# A series of nanobody variants against a DUF6881 domain-containing protein

The target is a DUF6881 domain-containing protein from Gammaproteobacteria.

Target sequence: MQYLKIKWLHEFEDEPVLIYSELTDDRSEIRKVEVFPNGDYGYAYDGGIKGTTQLSETPLPTEQEIASDPQFEPRVIAKEEFNGVWEKAVSS

Starting nanobody, numbered sequentially rather than by an antibody scheme: EVQLVESGGGVVQPGGSLRLSCAASGFTFSKYVMYWYRQAAGIERELIARITRSGSANYVDSVKGRFTISRDNSENTMYLQMNSLRAEDTGLYYCAKNGYPDFYSLEGLIWGQGTLVTVSS

The predicted pose of the binder on its target:
């Protein structure tokens, strides 16, 4: 399992600014949290979604490949950081 | 394979109108934020308009009120309606997509040949 936090640099009010991903060893996304500019959360997992958030349909590319678009700033994070934001998203 | 194909460019007098199209294939078009860029000779490509997945639009100040971006998700096509054209609007116009929400596709950076818009008297 690997955990990512991806900052998305944009000025839209209705797209996420932070994207958190839980990835299997083959980089399939199994949980996602989106944080929107107004502080709202969206989330997705095998059991359902909240809002417009959906799991990636394909394995994620490497962090280097994601960062090749300067709008995105990926960072590997600890499981505990992901679980913290997950609990906030699902309880909101 | 991901493809973006621009069309609808041409020669028009100042004050005229053109409608550009961007035909998309090889990805789930409705999942992506889409963009129009333009490039005048000797200048870097500049972003001019964005359209979100839900159809909300943003424009740079130089085109606001004159250009309208739209999308038809059932036809996998994005449009740019350009009104009140000026000589400064002359250039190559490109459509683009980002890699989000499915970062797998590196084709989000694929630019077609562009479609040429020439505004001249």
């Amino acid at each position: 399992m690997q955990y990512l936090k991806i900052k998305w640099l944009h000025e839209f009010e209705d797209e996420p600014v932070l994207i958190y991903s839980e990835l299997t060893d083959d980089r399939s996304e199994i949980r996602k949290v989106e944080v929107f500019p107004n502080g709202d959360y969206g989330y997705a997992y095998d059991g359902g979604i909240k809002g417009t958030t959906q799991l990636s349909e394909t394995p994620l590319p490497t962090e280097q490949e994601i960062a090749s678009d300067p709008q995105f700033e990926p960072r590997v994070i600890a499981k505990e950081e992901f679980n913290g934001v997950w609990e906030k998203a699902v309880s909101s | 394979e991901v493809q973006l194909v621009e069309s609808g460019g041409g020669v028009v007098q100042p004050g005229g109108s053109l409608r550009l199209s961007c035909a998309a294939s090889g990805f789930t078009f409705s999942k992506y934020v889409m963009y129009w860029y333009r490039q005048a000779a000797g200048i870097e490509r500049e972003l001019i308009a964005r359209i979100t997945r839900s159809g909300s639009a943003n424009y740079v100040d130089s085109v606001k009120g004159r250009f309208t971006i739209s999308r038809d998700n059932s036809e996998n096509t994005m449009y740019l309606q350009m009104n009140s054209l000026r000589a400064e609007d002359t250039g190559l116009y490109y459509c683009a997509k980002n890699g989000y929400p499915d970062f797998y596709s590196l084709e989000g950076l694929i630019w077609g040949q562009g479609t040429l818009v020439t505004v001249s008297s």

All the structures and outcomes here are computed rather than measured, and come from evaluating the interfaces of predicted complexes.

## Trial 1: Tyrosine 35 to arginine

Changing the binder's tyrosine 35 to arginine, in CDR1, is disfavored by the calculation, so the starting design remains the running best. Tyr35 hydrogen-bonds to the target's Gln71. Arginine can also donate hydrogen bonds, but its charge and flexibility may suit this spot less well than a neutral, rigid ring. The variant cannot be placed reliably on the target, which leaves that reading tentative.

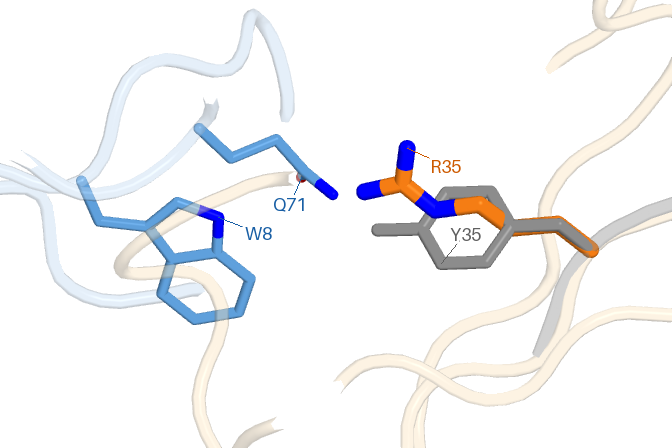
Binder tyrosine 35 (gray) to arginine (orange), with the variant laid onto the earlier pose and target Trp8 and Gln71 in blue. In every panel, a dashed line is a polar contact in that particular model; the text follows the consensus of the predictions, so the two can differ.

## Trial 2: Serine 54 to alanine

With serine 54 to alanine in CDR2, predicted binding is improved, and this variant becomes the running best. Both side chains only graze the target's Asp14, so the hydroxyl appears dispensable. Elsewhere, the binder's Tyr100 loses its contact with target Pro16. Neither observation explains the gain.

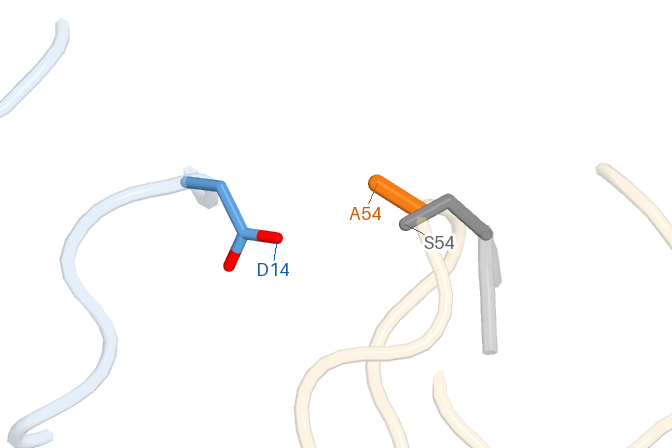
Binder serine 54 to alanine, shown with target Asp14.

## Trial 3: Threonine 52 to serine

The calculation favors threonine 52 to serine, also in CDR2, and the mutation joins Ala54 in the running best. The threonine lies against the target's Phe12, Asp14 and Glu15 and hydrogen-bonds to Asp14. Serine keeps that bond and the contacts with Phe12 and Glu15, but no longer presses against Asp14. My reading is that the hydroxyl does the useful work, and that this target loop fits more comfortably without the extra methyl group.

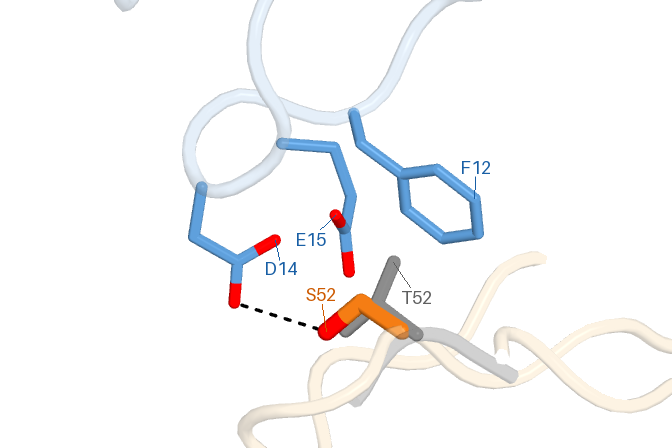
Binder threonine 52 to serine, with target Phe12, Asp14 and Glu15.

## Trial 4: Phenylalanine 103 to arginine

In CDR3, phenylalanine 103 to arginine is predicted to be harmful and is not kept. The phenyl ring sits in a hydrophobic patch formed by the target's Ile6, Leu60, Pro61, Ile66 and Phe72. Arginine merely brushes Phe72, presumably because burying a charge among these side chains is costly. The binder shifts, bringing its Tyr104 against target Ile6, Ile19 and Leu60, while its Arg53 loses a salt bridge to target Glu34.

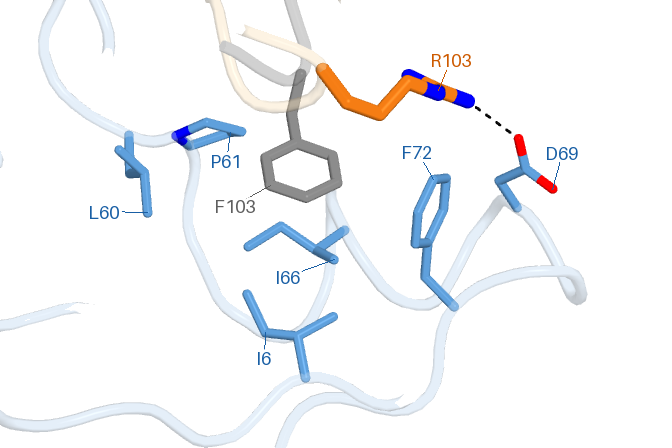
Binder phenylalanine 103 to arginine, with target Ile6, Leu60, Pro61, Ile66, Asp69 and Phe72.

## Trial 5: Tyrosine 100 to threonine

Predicted binding is greatly reduced by tyrosine 100 to threonine in CDR3, and the running best stands. Tyr100 uses both parts of its side chain: the ring rests against the target's Trp8, Ile19 and Phe72, while the hydroxyl is the likely donor in a hydrogen bond to Glu34. Threonine has a hydroxyl too, but is probably too short to reach the acid or cover the hydrophobic surface. The calculation finds no dependable placement for this variant.

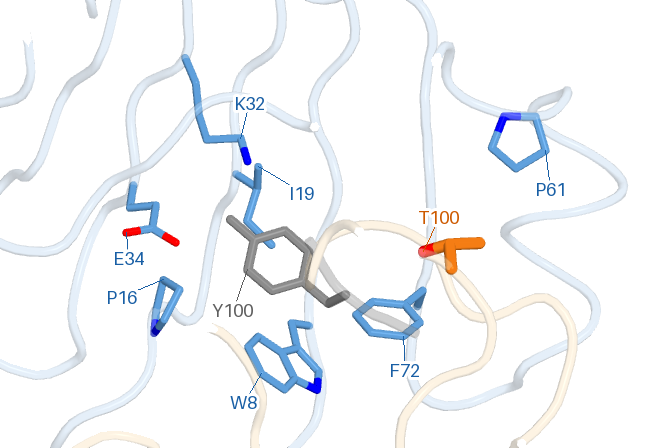
Binder tyrosine 100 to threonine, laid onto the earlier pose, with target residues including Trp8, Ile19, Glu34 and Phe72.

## Trial 6: Phenylalanine 103 to valine

Phenylalanine 103 to valine is strongly disfavored by the calculation, so CDR3 keeps its phenylalanine. Valine makes only glancing contact with the target's Thr58 and Pro61, giving up the broad packing of the ring. The binder's Tyr104 moves onto target Ile6, Leu60 and Ile66 without making up the difference, and its Val33 leaves target Trp8. Taken with the arginine result, this suggests that the patch needs a side chain that is both large and nonpolar.

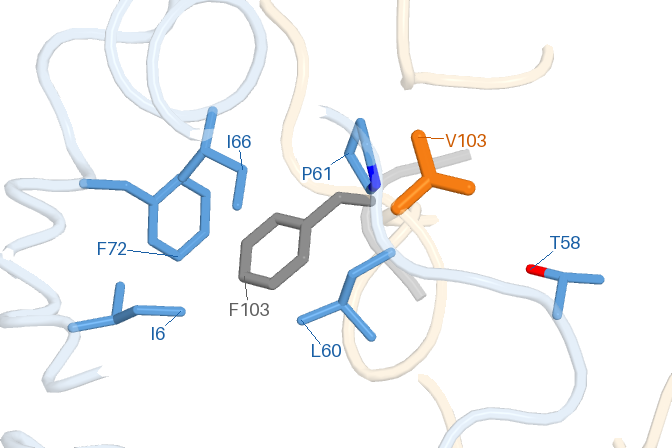
Binder phenylalanine 103 to valine, with target Ile6, Thr58, Leu60, Pro61, Ile66 and Phe72.

## Trial 7: Arginine 53 to asparagine

The CDR2 mutation arginine 53 to asparagine is predicted to be very harmful and is dropped. Arg53 lies along the target's Glu15, makes a backbone hydrogen bond with it, and forms salt bridges with Glu15 and Glu34. The asparagine variant yields no trustworthy pose. A short, neutral amide cannot form those ion pairs, which is the likeliest reason for the loss.

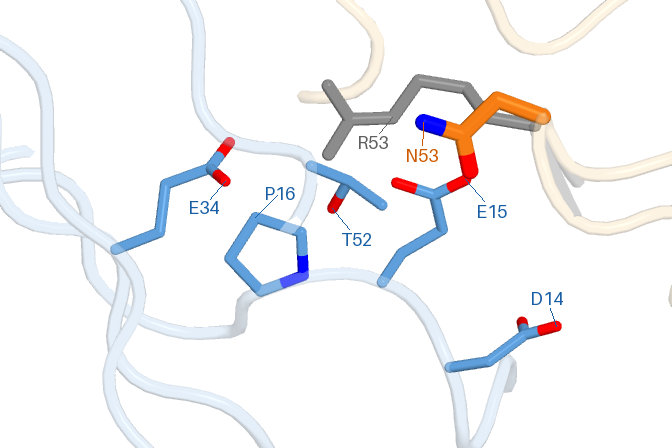
Binder arginine 53 to asparagine, laid onto the earlier pose, with target Asp14, Glu15, Pro16, Glu34 and Thr52.

## Trial 8: Tyrosine 100 to serine and proline 101 to serine

Together, tyrosine 100 to serine and proline 101 to serine sharply reduce predicted binding, and neither CDR3 mutation is carried forward. Ser100 abandons the tyrosine's hydrophobic contacts and its bond to target Glu34, and only skims the target's Ser56 and Thr58. Binder position 101 makes little contact as either proline or serine.

The nanobody also moves. Its Arg53 loses target Glu34 and its Phe103 loses target Ile6 and Leu60, although its Tyr104 picks up target Phe72. Losing the tyrosine ring fits trial 5, but removing proline may also loosen the loop, and this trial cannot separate the two effects.

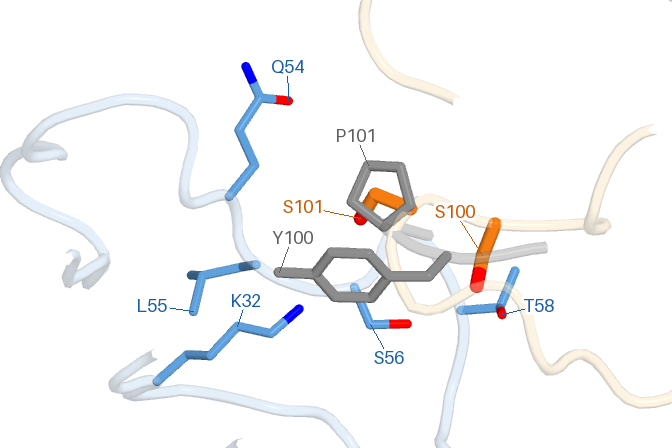
Binder tyrosine 100 to serine and proline 101 to serine, with the old binder laid onto the new pose and target Lys32, Gln54, Leu55, Ser56 and Thr58 drawn.

## Trial 9: Serine 56 to leucine

The calculation disfavors serine 56 to leucine in the binder's CDR2, leaving the running best as it is. The serine hydrogen-bonds to the target's Asp14, whereas leucine simply leans against it. A bulky hydrocarbon is plausibly a poorer neighbor for a carboxylate than a small hydroxyl is.

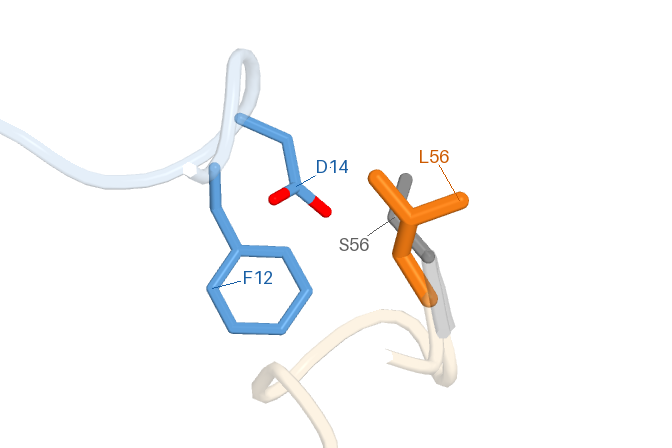
Binder serine 56 to leucine, with target Phe12 and Asp14.

## Trial 10: Aspartate 102 to histidine

Aspartate 102 to histidine, in CDR3, is predicted to be highly harmful and is set aside. Asp102 rests against the target's Ser56. In a rearranged complex, His102 instead meets target Trp8, Pro16 and Ile19 and hydrogen-bonds to Glu34, much the same site that the binder's Tyr100 occupies in the running best.

New hydrogen bonds link binder Tyr32 to target Glu57 and binder Arg53 to target Thr52. However, binder Lys31 loses its packing with target Gln54, and binder Val33 comes away from target Trp8 and Phe12. A mutated residue can look well connected while the interface as a whole fares worse.

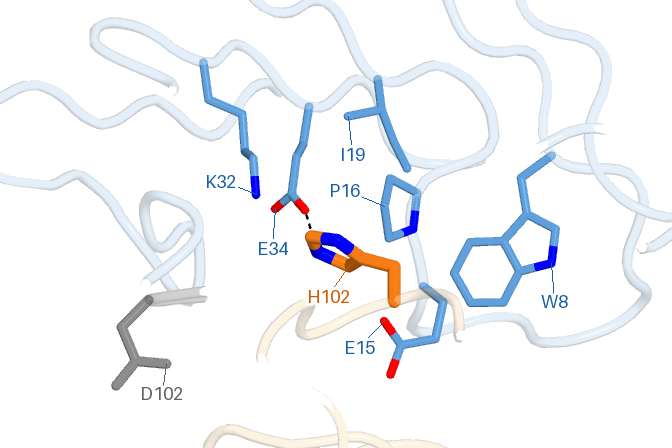
Binder aspartate 102 to histidine, with the old binder laid onto the new pose and target residues including Trp8, Pro16, Ile19 and Glu34.

## Trial 11: Serine 52 to arginine

Predicted binding falls steeply with serine 52 to arginine, so CDR2 retains the serine. Ser52 fits against the target's Phe12 and Glu15 and hydrogen-bonds to Asp14. A positive charge might seem attractive beside these acids, yet the variant settles into no convincing pose. Since serine also outranks threonine, limited room is the simplest inference.

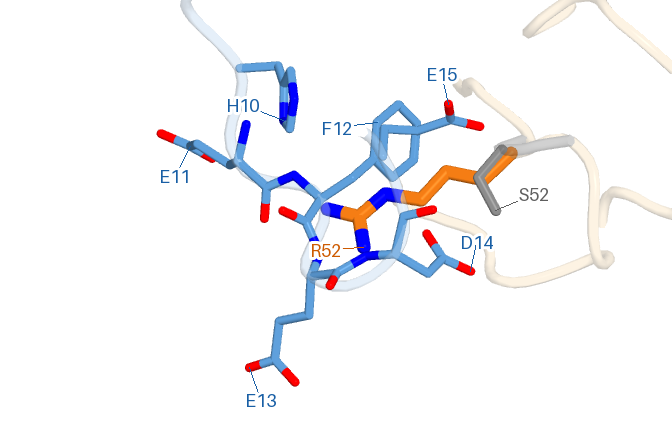
Binder serine 52 to arginine, laid onto the earlier pose, with target residues His10 through Glu15.

## Trial 12: Lysine 31 to tyrosine and arginine 53 to lysine

Combining lysine 31 to tyrosine in CDR1 with arginine 53 to lysine in CDR2 is predicted to be helpful, and both enter the running best. Tyr31 preserves the lysine's packing and hydrogen bond with the target's Gln54, and exchanges a salt bridge to Glu57 for packing against that residue. Lys53 keeps the arginine's interactions with target Glu15, including the salt bridge, but no longer pairs with Glu34.

The tyrosine ring may offer a better surface, while lysine retains the charge that asparagine lacks. Neither mutation is tested alone, so the credit belongs to the pair.

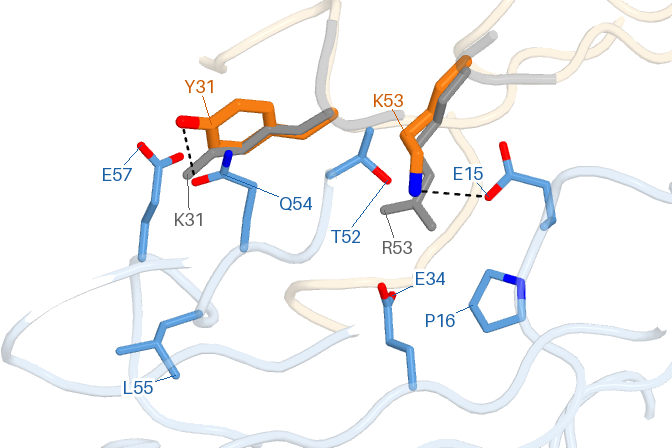
Binder lysine 31 to tyrosine and arginine 53 to lysine, with target residues including Glu15, Glu34, Gln54 and Glu57.

## Trial 13: Isoleucine 51 to methionine and asparagine 58 to histidine

The CDR2 pair isoleucine 51 to methionine and asparagine 58 to histidine is heavily disfavored by the calculation and is not retained. Ile51 has only a marginal contact with the target's Phe12, and methionine makes no consistent contact at all. Asn58 sits against Phe12, whereas histidine just grazes target Asp14.

The binder's Val33 also loses target Trp8, Phe12 and Glu15. New polar contacts, from binder Thr28 and Tyr32 to target Glu57 and from binder Arg50 to target Asp14, do not compensate. Disrupted packing around Phe12 is a likely cause, though either mutation could be responsible.

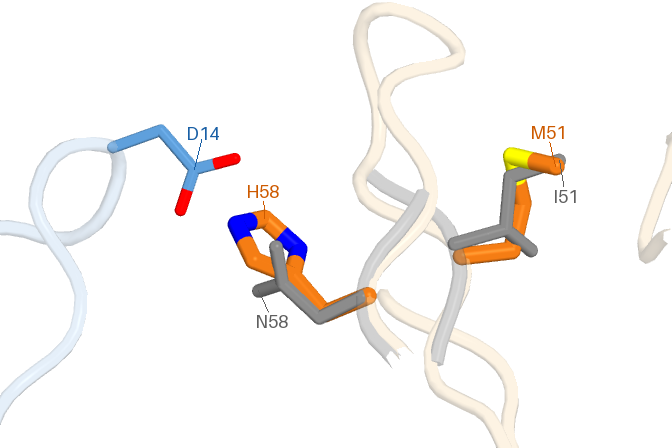
Binder isoleucine 51 to methionine and asparagine 58 to histidine, with the old binder laid onto the new pose and target Asp14 drawn.

## Trial 14: Serine 56 to asparagine

Changing the binder's serine 56 to asparagine greatly reduces predicted binding, and serine stays. In the running best, this CDR2 residue touches the target's Phe12 as well as hydrogen-bonding to Asp14. Asparagine keeps the bond but loses Phe12. Farther away, binder Val33 parts from target Trp8, and binder Asn98 loses its hydrogen bond to target Gln71. With leucine also disfavored, small size seems to matter here, although the local contacts do not explain why this penalty is so large.

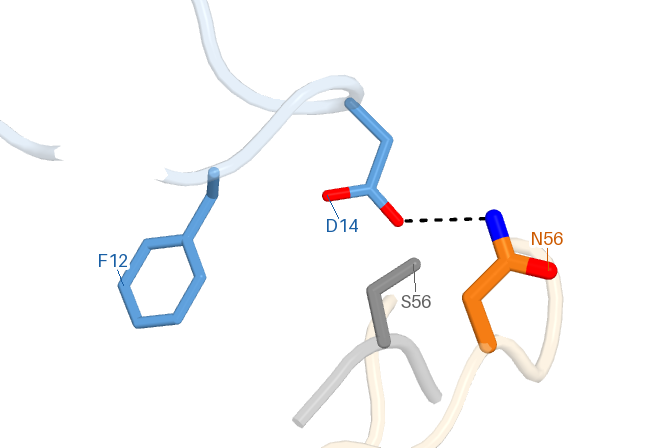
Binder serine 56 to asparagine, with target Phe12 and Asp14.

## Trial 15: Asparagine 98 to aspartate

Asparagine 98 to aspartate in CDR3 is predicted to be harmful, and the running best is unchanged. Asn98 hydrogen-bonds to the target's Gln71, while aspartate loses that bond and only brushes Trp8. The binder's Tyr100 also loses its packing with target Lys32. Asparagine and aspartate have nearly the same shape, so the missing amide donor or the added charge is probably to blame.

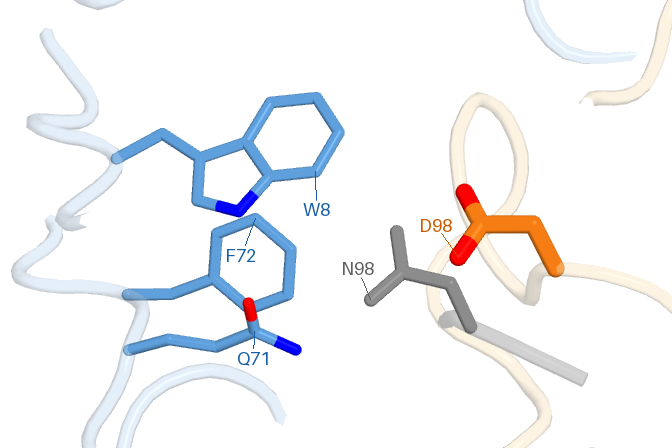
Binder asparagine 98 to aspartate, with target Trp8, Gln71 and Phe72.

## Trial 16: Aspartate 102 to glycine

The calculation strongly disfavors aspartate 102 to glycine, which is not kept. In the running best, Asp102 only skirts the target's Ser56, Thr58 and Pro61, and glycine makes no lasting contact. Even so, the binder changes position: its Tyr100 leaves target Trp8 and Ile19 for Leu60, its Arg50 replaces Asn98 as a partner for target Gln71, and its Tyr32 bonds to target Glu57. Because histidine and glycine both alter the pose, I suspect that Asp102 helps hold CDR3 in shape between Tyr100 and Phe103.

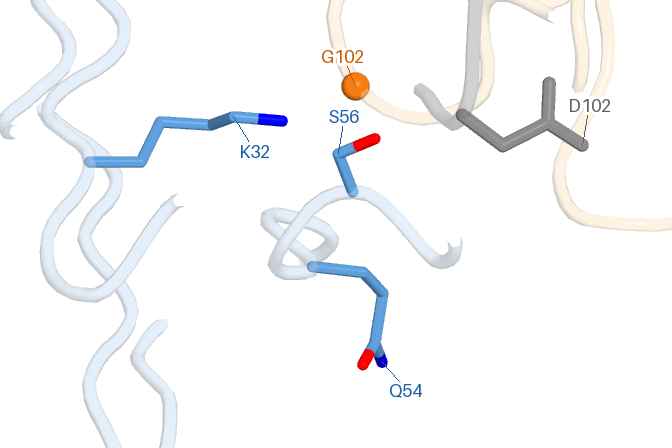
Binder aspartate 102 to glycine, with the old binder laid onto the new pose and target Lys32, Gln54 and Ser56 drawn.

## The best design and what this target wants

The best design overall comes from trial 12 and carries lysine 31 to tyrosine, threonine 52 to serine, arginine 53 to lysine and serine 54 to alanine. Its predicted binding is greatly improved over the start, and its interface is modelled with moderate confidence.

Final sequence: EVQLVESGGGVVQPGGSLRLSCAASGFTFSYYVMYWYRQAAGIERELIARISKAGSANYVDSVKGRFTISRDNSENTMYLQMNSLRAEDTGLYYCAKNGYPDFYSLEGLIWGQGTLVTVSS

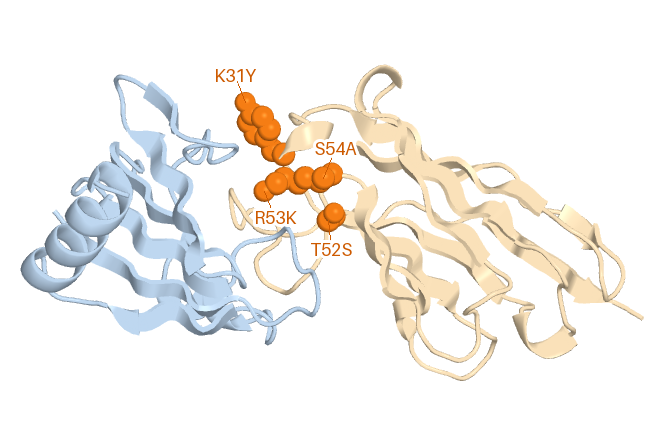
The whole final complex, with the target in pale blue, the binder in pale orange and the side chains that differ from the start as orange spheres.

The predictions favor a binder anchored by aromatic residues in CDR3. Tyr100 covers the target's Trp8, Ile19 and Phe72 while hydrogen-bonding to Lys32 and Glu34, and Phe103 fills the patch formed by target Ile6, Leu60, Pro61, Ile66 and Phe72. In the same binder loop, they favor a neutral amide at 98, facing target Gln71, and aspartate at 102 despite its sparse contacts.

Against the target's loop from Phe12 to Glu15, the preferred CDR2 has small serines at 52 and 56 to bond with Asp14, a long, positive side chain at 53 to pair with Glu15, and alanine at 54. The binder's Val33, Arg50 and Asn58 complete the packing around target Phe12. In CDR1, tyrosine at 31 is favored against target Gln54 and Glu57, at least in company with Lys53.

The predictions argue against shrinking either aromatic anchor, putting arginine at binder position 35 or 103, putting an acid at 98, enlarging 52 or 56, and replacing the basic residue at 53 with a short neutral one. They also favor preserving the existing pose, since in these variants the contacts gained by shifting never make up for those lost.